Minibinder variants against ribosomal protein bL17

The target is large ribosomal subunit protein bL17 from Prochlorococcus marinus.

Target sequence: MRHQLRIPLLSKPADQRKALLRGLTTQLIREGRVTTTKARAKALRNEAERMISLAKDGSLASRRRAIGYIYDKKLVHSLFEKAKERYGDREGGYTRIVRTVSRKGDNAQMAIIELV

Starting binder sequence: GPQYRPMTPEQQLGLAILYTHVAQWAIKNYDPDDASEDSLLKKIIAYSKKDPDFKKAFDDFAKKNGLSPEQKLALFRLLVRLFREDVAANQ

Co-folded model of the target and the binder:
Amino acid sequence: MRHQLRIPLLSKPADQRKALLRGLTTQLIREGRVTTTKARAKALRNEAERMISLAKDGSLASRRRAIGYIYDKKLVHSLFEKAKERYGDREGGYTRIVRTVSRKGDNAQMAIIELV
Amino acid sequence: GPQYRPMTPEQQLGLAILYTHVAQWAIKNYDPDDASEDSLLKKIIAYSKKDPDFKKAFDDFAKKNGLSPEQKLALFRLLVRLFREDVAANQ
Repeated sequence: MRHQLRIPLLSKPADQRKALLRGLTTQLIREGRVTTTKARAKALRNEAERMISLAKDGSLASRRRAIGYIYDKKLVHSLFEKAKERYGDREGGYTRIVRTVSRKGDNAQMAIIELV
Repeated sequence: GPQYRPMTPEQQLGLAILYTHVAQWAIKNYDPDDASEDSLLKKIIAYSKKDPDFKKAFDDFAKKNGLSPEQKLALFRLLVRLFREDVAANQ
């Protein structure tokens, strides 16, 4: 096919923002950390902690919801296998946000978000 | 209008990885006095050629998705627009 991806295909900004947020959540779950602005780290925290809460629950319904958001079945399987051991003693607080250096130019607050 | 297809999950992850490289680059390099869409585009393209990790991530995404040169440029423009939205939201 001549234009397999059709990059302008996400012409609606809301769809582009949703794709980025889902992708960043998947990256955080996969790699354990993401560097971004503080504001985006907070949005990412909400989604990542929702995924980890689903994994602690462990039901078939929770697994289907996690697969519907992350889409990577191997990653979801790994998260669900490890969640109770890793996070079972916690009620929330499955991520932490650590401020890093401010961005040059506009002093934006930057952060690293990490899985605990 | 043109037909639009949503990104696959793999494409969403690839976009996120590329965007985090842009966000990391911007920590040391963002200049609000020279931040037009075209100026950021040139700077981010130049950075993708200089930084091995960003180059690899971009090349992997482009190869997996069969991107033409036109589509590669469109991907850089998408990254610039998402970054500029982040800058605007920080205000």

All structures and outcomes here are model predictions; none comes from an experiment.

1. The mutation p.Ile27Gly removes a side chain from binder helix 1, where Ile27 rests on target Met110 and shares a backbone hydrogen bond with target Lys104. Predicted affinity decreases sharply. Glycine keeps the hydrogen bond but loses Met110, suggesting that the nonpolar contact matters; its flexibility may also loosen the helix.

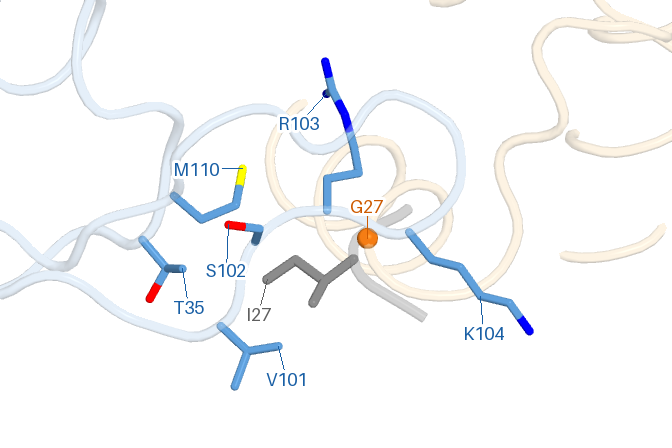
Mutation p.Ile27Gly, with the old side chain gray, the new residue orange and target residues, including Lys104 and Met110, blue. Here and below, any dashes link polar atoms that lie close in one sampled model; a bond that most other predictions lack is treated as absent in the text.

2. In binder helix 4, p.Ala74Phe enlarges a residue that only grazes target Ile7 and Pro8. The change is predicted to be neutral. The ring reaches target Leu10, but binder Tyr4 leaves target Ser11, possibly offsetting the added packing.

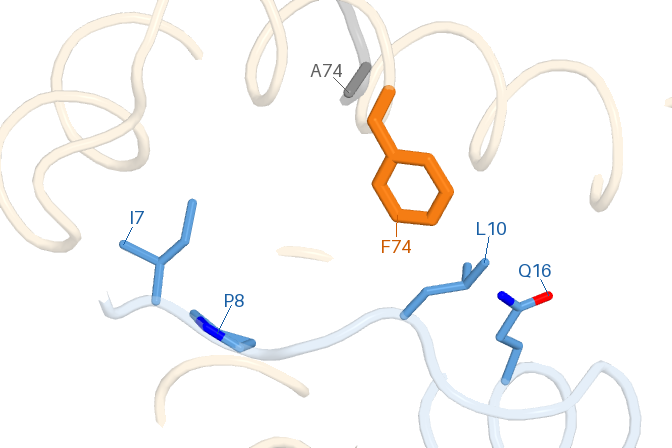
Mutation p.Ala74Phe with target Ile7, Pro8 and Leu10.

3. Also in helix 4, p.Gln71Glu charges a residue in marginal contact with target Arg6 and Ile7. Predicted affinity is essentially unchanged. Glu71 meets target His3 and forms a salt bridge with target Arg6, while binder Thr20 loses its hydrogen bond to target Gln27, perhaps an even trade.

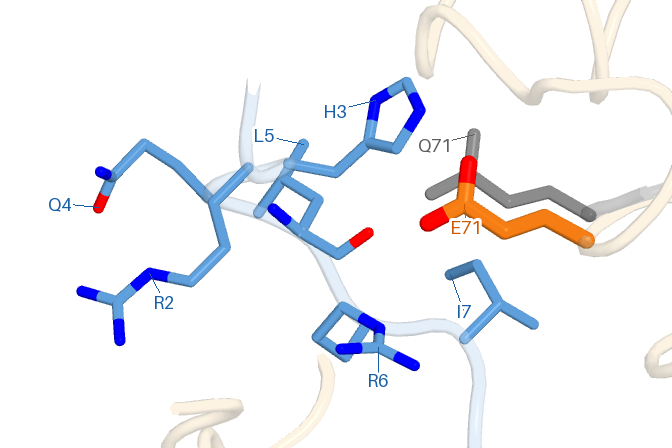
Mutation p.Gln71Glu with target His3, Arg6 and Ile7.

4. This variant combines p.Tyr4Glu, p.Arg5Val, p.Ile27Thr and p.Ala74Arg. In the binder's opening loop, Tyr4 touches target Ser11 and Arg5 brushes target Leu9 and Leu10; Ile27 and Ala74 sit as described above. The result is a predicted loss. Glu4 hydrogen-bonds to target Ser11, Val5 meets target Pro8, and Arg74 hydrogen-bonds to target His3 and Gln4. Thr27 loses target Met110, a plausible cost, although the four effects are entangled.

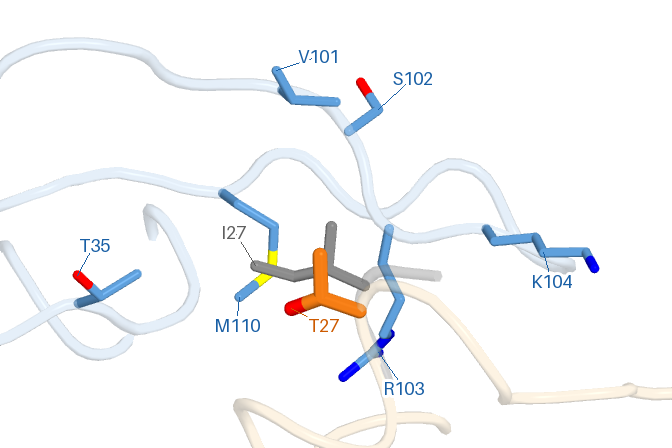
Mutation p.Ile27Thr in variant 4, with target Lys104 and Met110.

5. Alone, p.Ile27Thr puts a smaller, more polar residue in place of the isoleucine lying against target Met110. This variant is predicted to bind more weakly. The backbone bond to target Lys104 survives, but the binder shifts and Met110 is released. Threonine probably offers too little nonpolar surface in this arrangement.

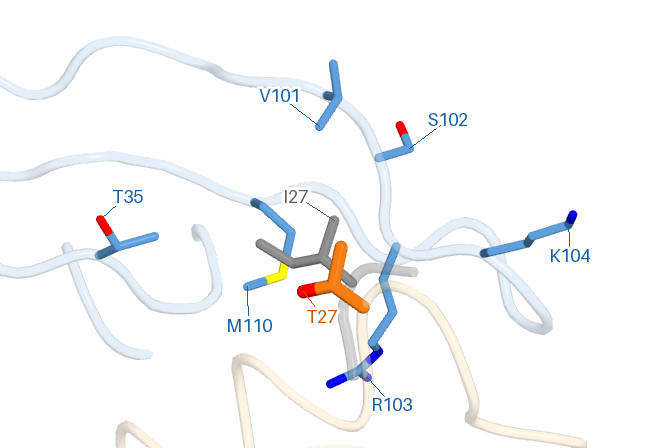
Mutation p.Ile27Thr with target Arg103, Lys104 and Met110.

6. In helix 1, p.Gln11Glu alters a residue with no consistent target partner. It is predicted to be neutral. The binder moves and Glu11 meets target Pro8, while binder Leu13 and Thr20 give up contacts with target Thr26 and Gln27, respectively. The interface seems rearranged without net benefit.

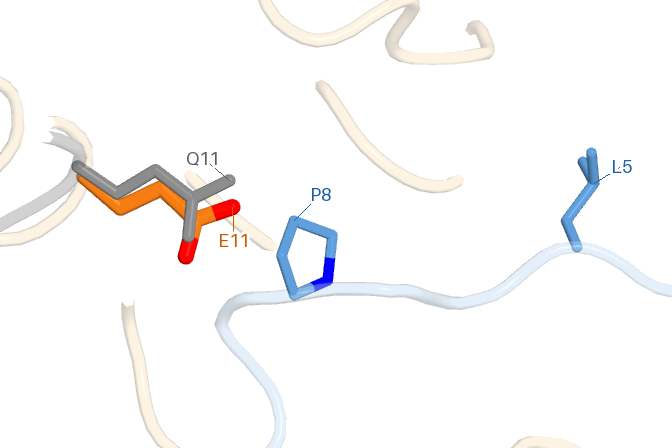
Mutation p.Gln11Glu with target Leu5 and Pro8.

7. The mutation p.Ala16Met lengthens a helix 1 side chain that nestles against Gly23 and Leu24 of a target helix. A large predicted loss follows. No reliable bound arrangement emerges, so new contacts cannot be assigned. Alanine facing glycine lets helices approach closely, and methionine probably does not fit.

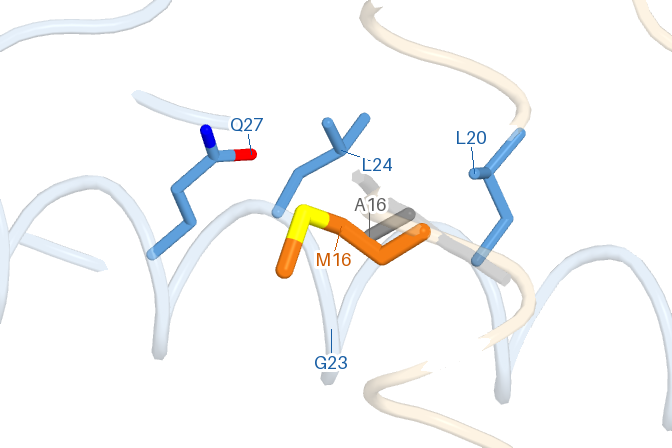
Mutation p.Ala16Met with target Gly23 and Leu24.

8. Further along helix 1, p.Gln24Lys replaces a glutamine that scarcely reaches Thr35 on a target strand. Predicted affinity increases slightly, and this variant becomes the parent sequence. Lys24 now lies against Thr35, and binder Met7 picks up target Pro8. Lysine's longer hydrocarbon stem may cover the threonine better.

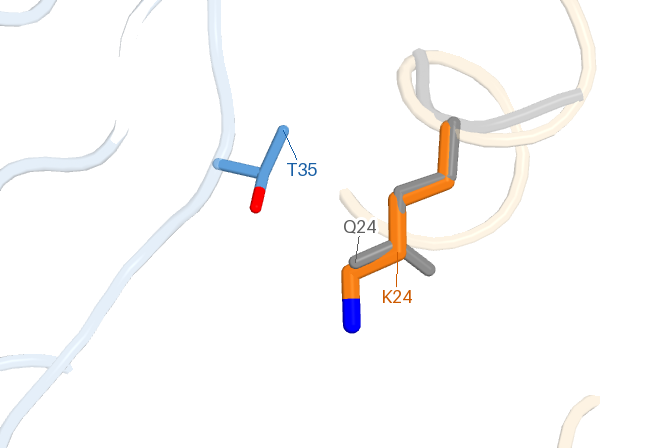
Mutation p.Gln24Lys with target Thr35.

9. With p.Gln12Leu, a helix 1 residue touching target Ala19 and Arg22 becomes nonpolar. The mutation is predicted to be beneficial and joins Lys24 in the parent sequence. The binder repositions, with Leu12 against target Tyr71. Burying leucine beside an aromatic ring may outweigh the contacts lost elsewhere, including that of binder Asn90 with target Ala108.

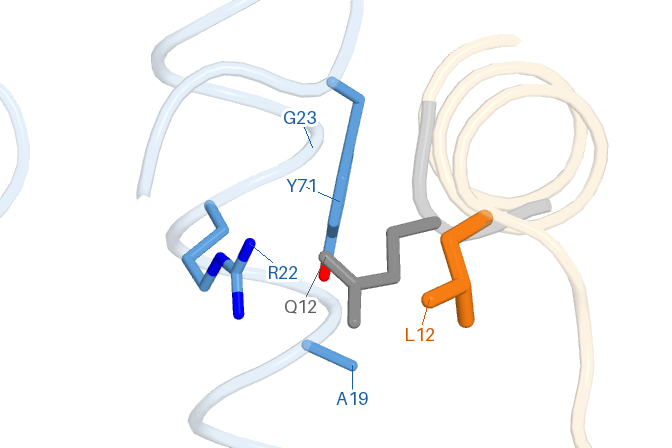
Mutation p.Gln12Leu with target Ala19, Arg22 and Tyr71.

10. At the end of helix 4, p.Asn90Asp adds a negative charge to a residue now resting on target Thr37. Predicted affinity decreases. Asp90 keeps that contact and adds a hydrogen bond to Thr37 as the binder shifts. These contacts do not explain the loss.

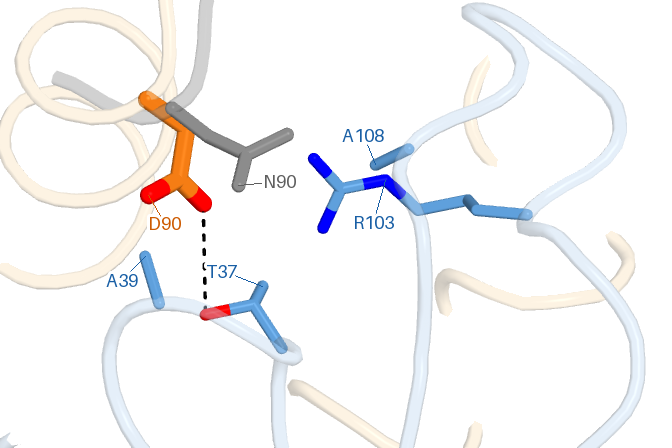
Mutation p.Asn90Asp with target Thr37 and Ala39.

11. This variant carries p.Arg5Lys, p.Leu12Gln, p.Ala16Gly and p.Asn29Asp. Beforehand, Leu12 contacts target Tyr71 and Ala16 contacts target Gly23 and Leu24, while Arg5 and Asn29 only skim target Pro8 and Lys104, respectively. The combination is predicted to be strongly deleterious. Lys5 meets Pro8, Gln12 returns to target Ala19 and Arg22, Asp29 has no stable partner, and Gly16 hardly reaches the target helix. Losing the alanine methyl and the leucine packing could both contribute.

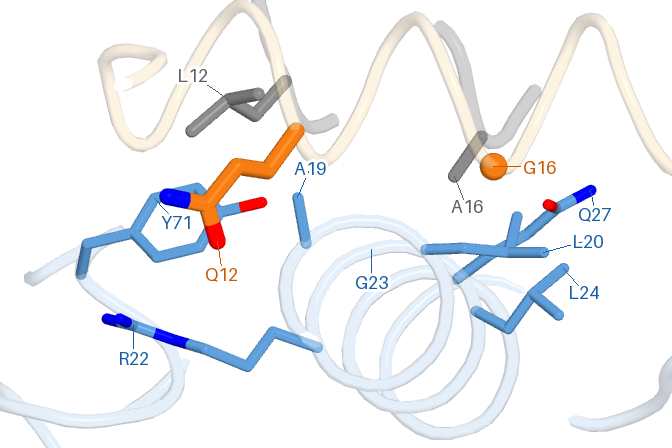
Mutations p.Leu12Gln and p.Ala16Gly with target Arg22, Gly23, Leu24 and Tyr71.

12. Here p.Met7Leu, p.Ile17Lys, p.Ile27Thr and p.Asn90Asp replace residues lying against target Pro8, Gln27, Met110 and Thr37, respectively. The variant is predicted to bind more weakly. In the shifted complex, Leu7 adds target Ala19, Lys17 largely withdraws from Gln27, and Asp90 moves to target Lys38. Thr27 retains Met110 but loses the backbone bond to target Lys104. Poorer packing at binder position 17 may contribute, but is not tested separately.

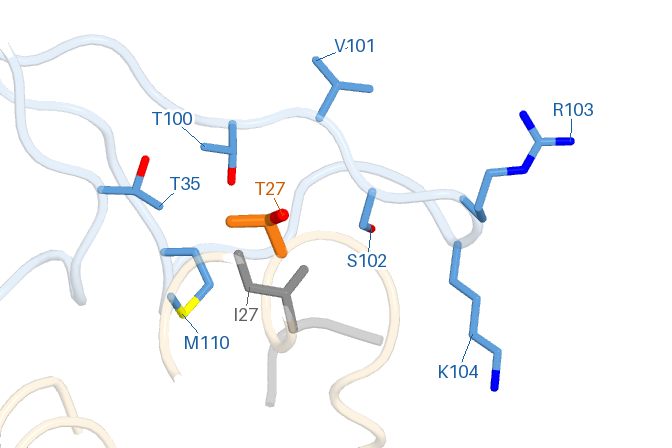
Mutation p.Ile27Thr in variant 12, with target Lys104 and Met110.

13. The single mutation p.Ile27Thr now enters the parent sequence bearing Leu12 and Lys24, where Ile27 still engages target Lys104 and Met110. The predicted loss is large. Thr27 keeps only the backbone bond to Lys104. New contacts from the binder's opening loop apparently cannot make up for the missing Met110 packing.

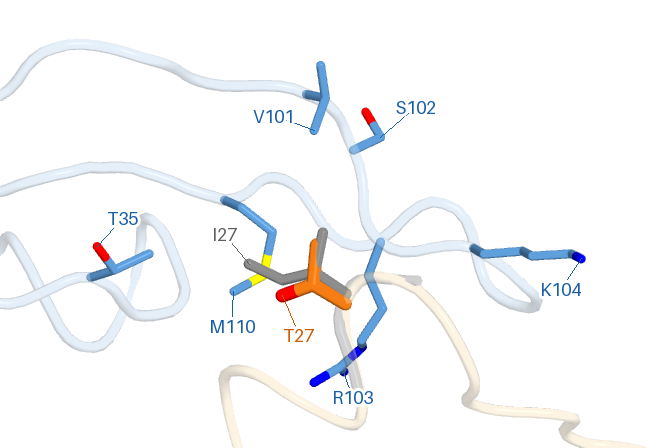
Mutation p.Ile27Thr with target Thr35, Lys104 and Met110.

14. This variant joins p.Leu12Gln, p.Ile27Thr, p.Ser48Glu and p.Asn90Asp. Leu12, Ile27 and Asn90 rest on target Tyr71, Met110 and Thr37, respectively; Ser48, in binder helix 2, makes no lasting target contact. Predicted affinity increases, and all four mutations pass into the parent sequence. The binder resettles with Gln12 on target Ala19 and Thr27 on Met110, without the bond to target Lys104. Asp90 touches target Lys38 and hydrogen-bonds to the backbone of target Ala39, while Glu48 remains unengaged. Binder Leu15 and Tyr19 gain target Leu20 and Leu24, respectively, and binder Tyr4 hydrogen-bonds to target Asp15. Since Thr27 and Asp90 each give predicted losses alone, and Gln12 undoes an earlier gain, the benefit probably depends on the combination and its altered fit.

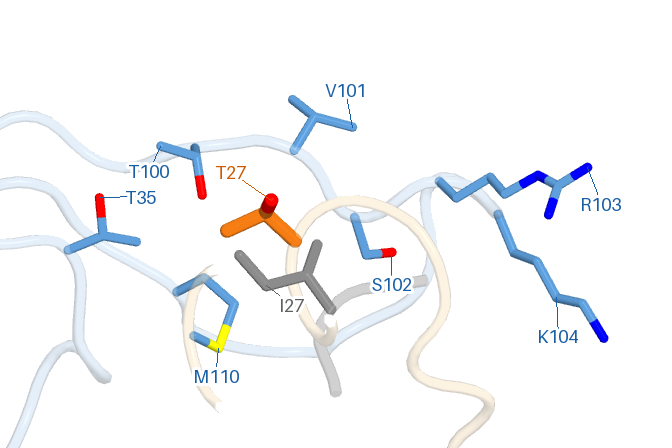
Mutation p.Ile27Thr in variant 14, with target Lys104 and Met110.

15. In the opening loop, p.Arg5Val removes a positive charge in glancing contact with target Gln4, Arg6 and Ser11. Predicted affinity holds about level, so the parent sequence stays. Val5 settles against Arg6, but binder Tyr4 loses its hydrogen bond to target Asp15, which may cancel any benefit.

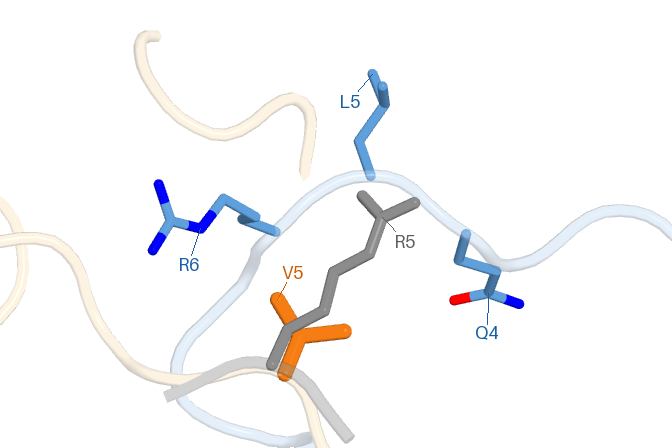
Mutation p.Arg5Val with target Gln4, Leu5 and Arg6.

The best design overall is variant 14, predicted to bind far more tightly than the start, with a confidently modelled interface. Its net mutations are p.Gln24Lys, p.Ile27Thr, p.Ser48Glu and p.Asn90Asp.

Final binder sequence: GPQYRPMTPEQQLGLAILYTHVAKWATKNYDPDDASEDSLLKKIIAYEKKDPDFKKAFDDFAKKNGLSPEQKLALFRLLVRLFREDVAADQ

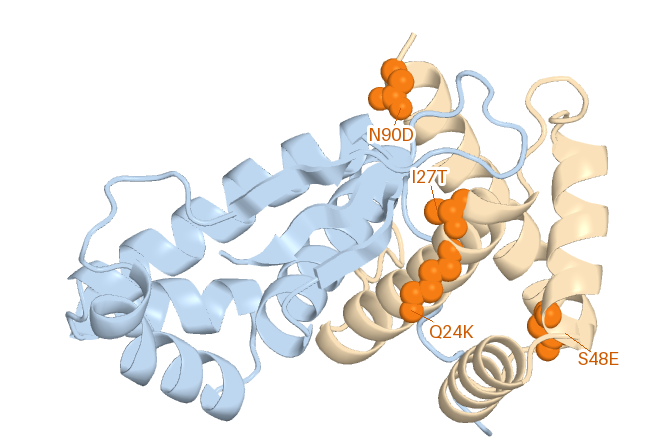
The final complex, with the target pale blue, the binder pale orange and side chains that differ from the start as orange spheres.

The predictions favor a binder whose helix 1 presents a close-fitting, largely nonpolar face. Leu15 and Tyr19 cover target Leu20, Leu13 meets target Thr26 and Arg30, and Ala16 fits against target Gly23 and Leu24. Alanine appears to be the size that suits position 16: methionine is strongly disfavored, as is a combination containing glycine. Lysine at binder position 24 helps slightly, beside target Thr35.

Binder position 27 appears to need a side chain that reaches target Met110, although that contact alone is not enough. Isoleucine supplies it, glycine does not, and threonine does so only in certain combinations. Likewise, leucine is favored at binder position 12 as a single change, yet glutamine serves in the final arrangement.

On helix 4, the favored design sets Leu82 on target Leu20 and Phe83 on target Met110, while acidic Glu85 and Asp86 pair with target Arg17 and Arg40; none of these is tested by mutation. Extra contacts near the target's amino terminus bring little predicted benefit by themselves. The predictions argue against crowding binder position 16, stripping the side chain from position 27, or adopting Thr27 or Asp90 without their accompanying mutations.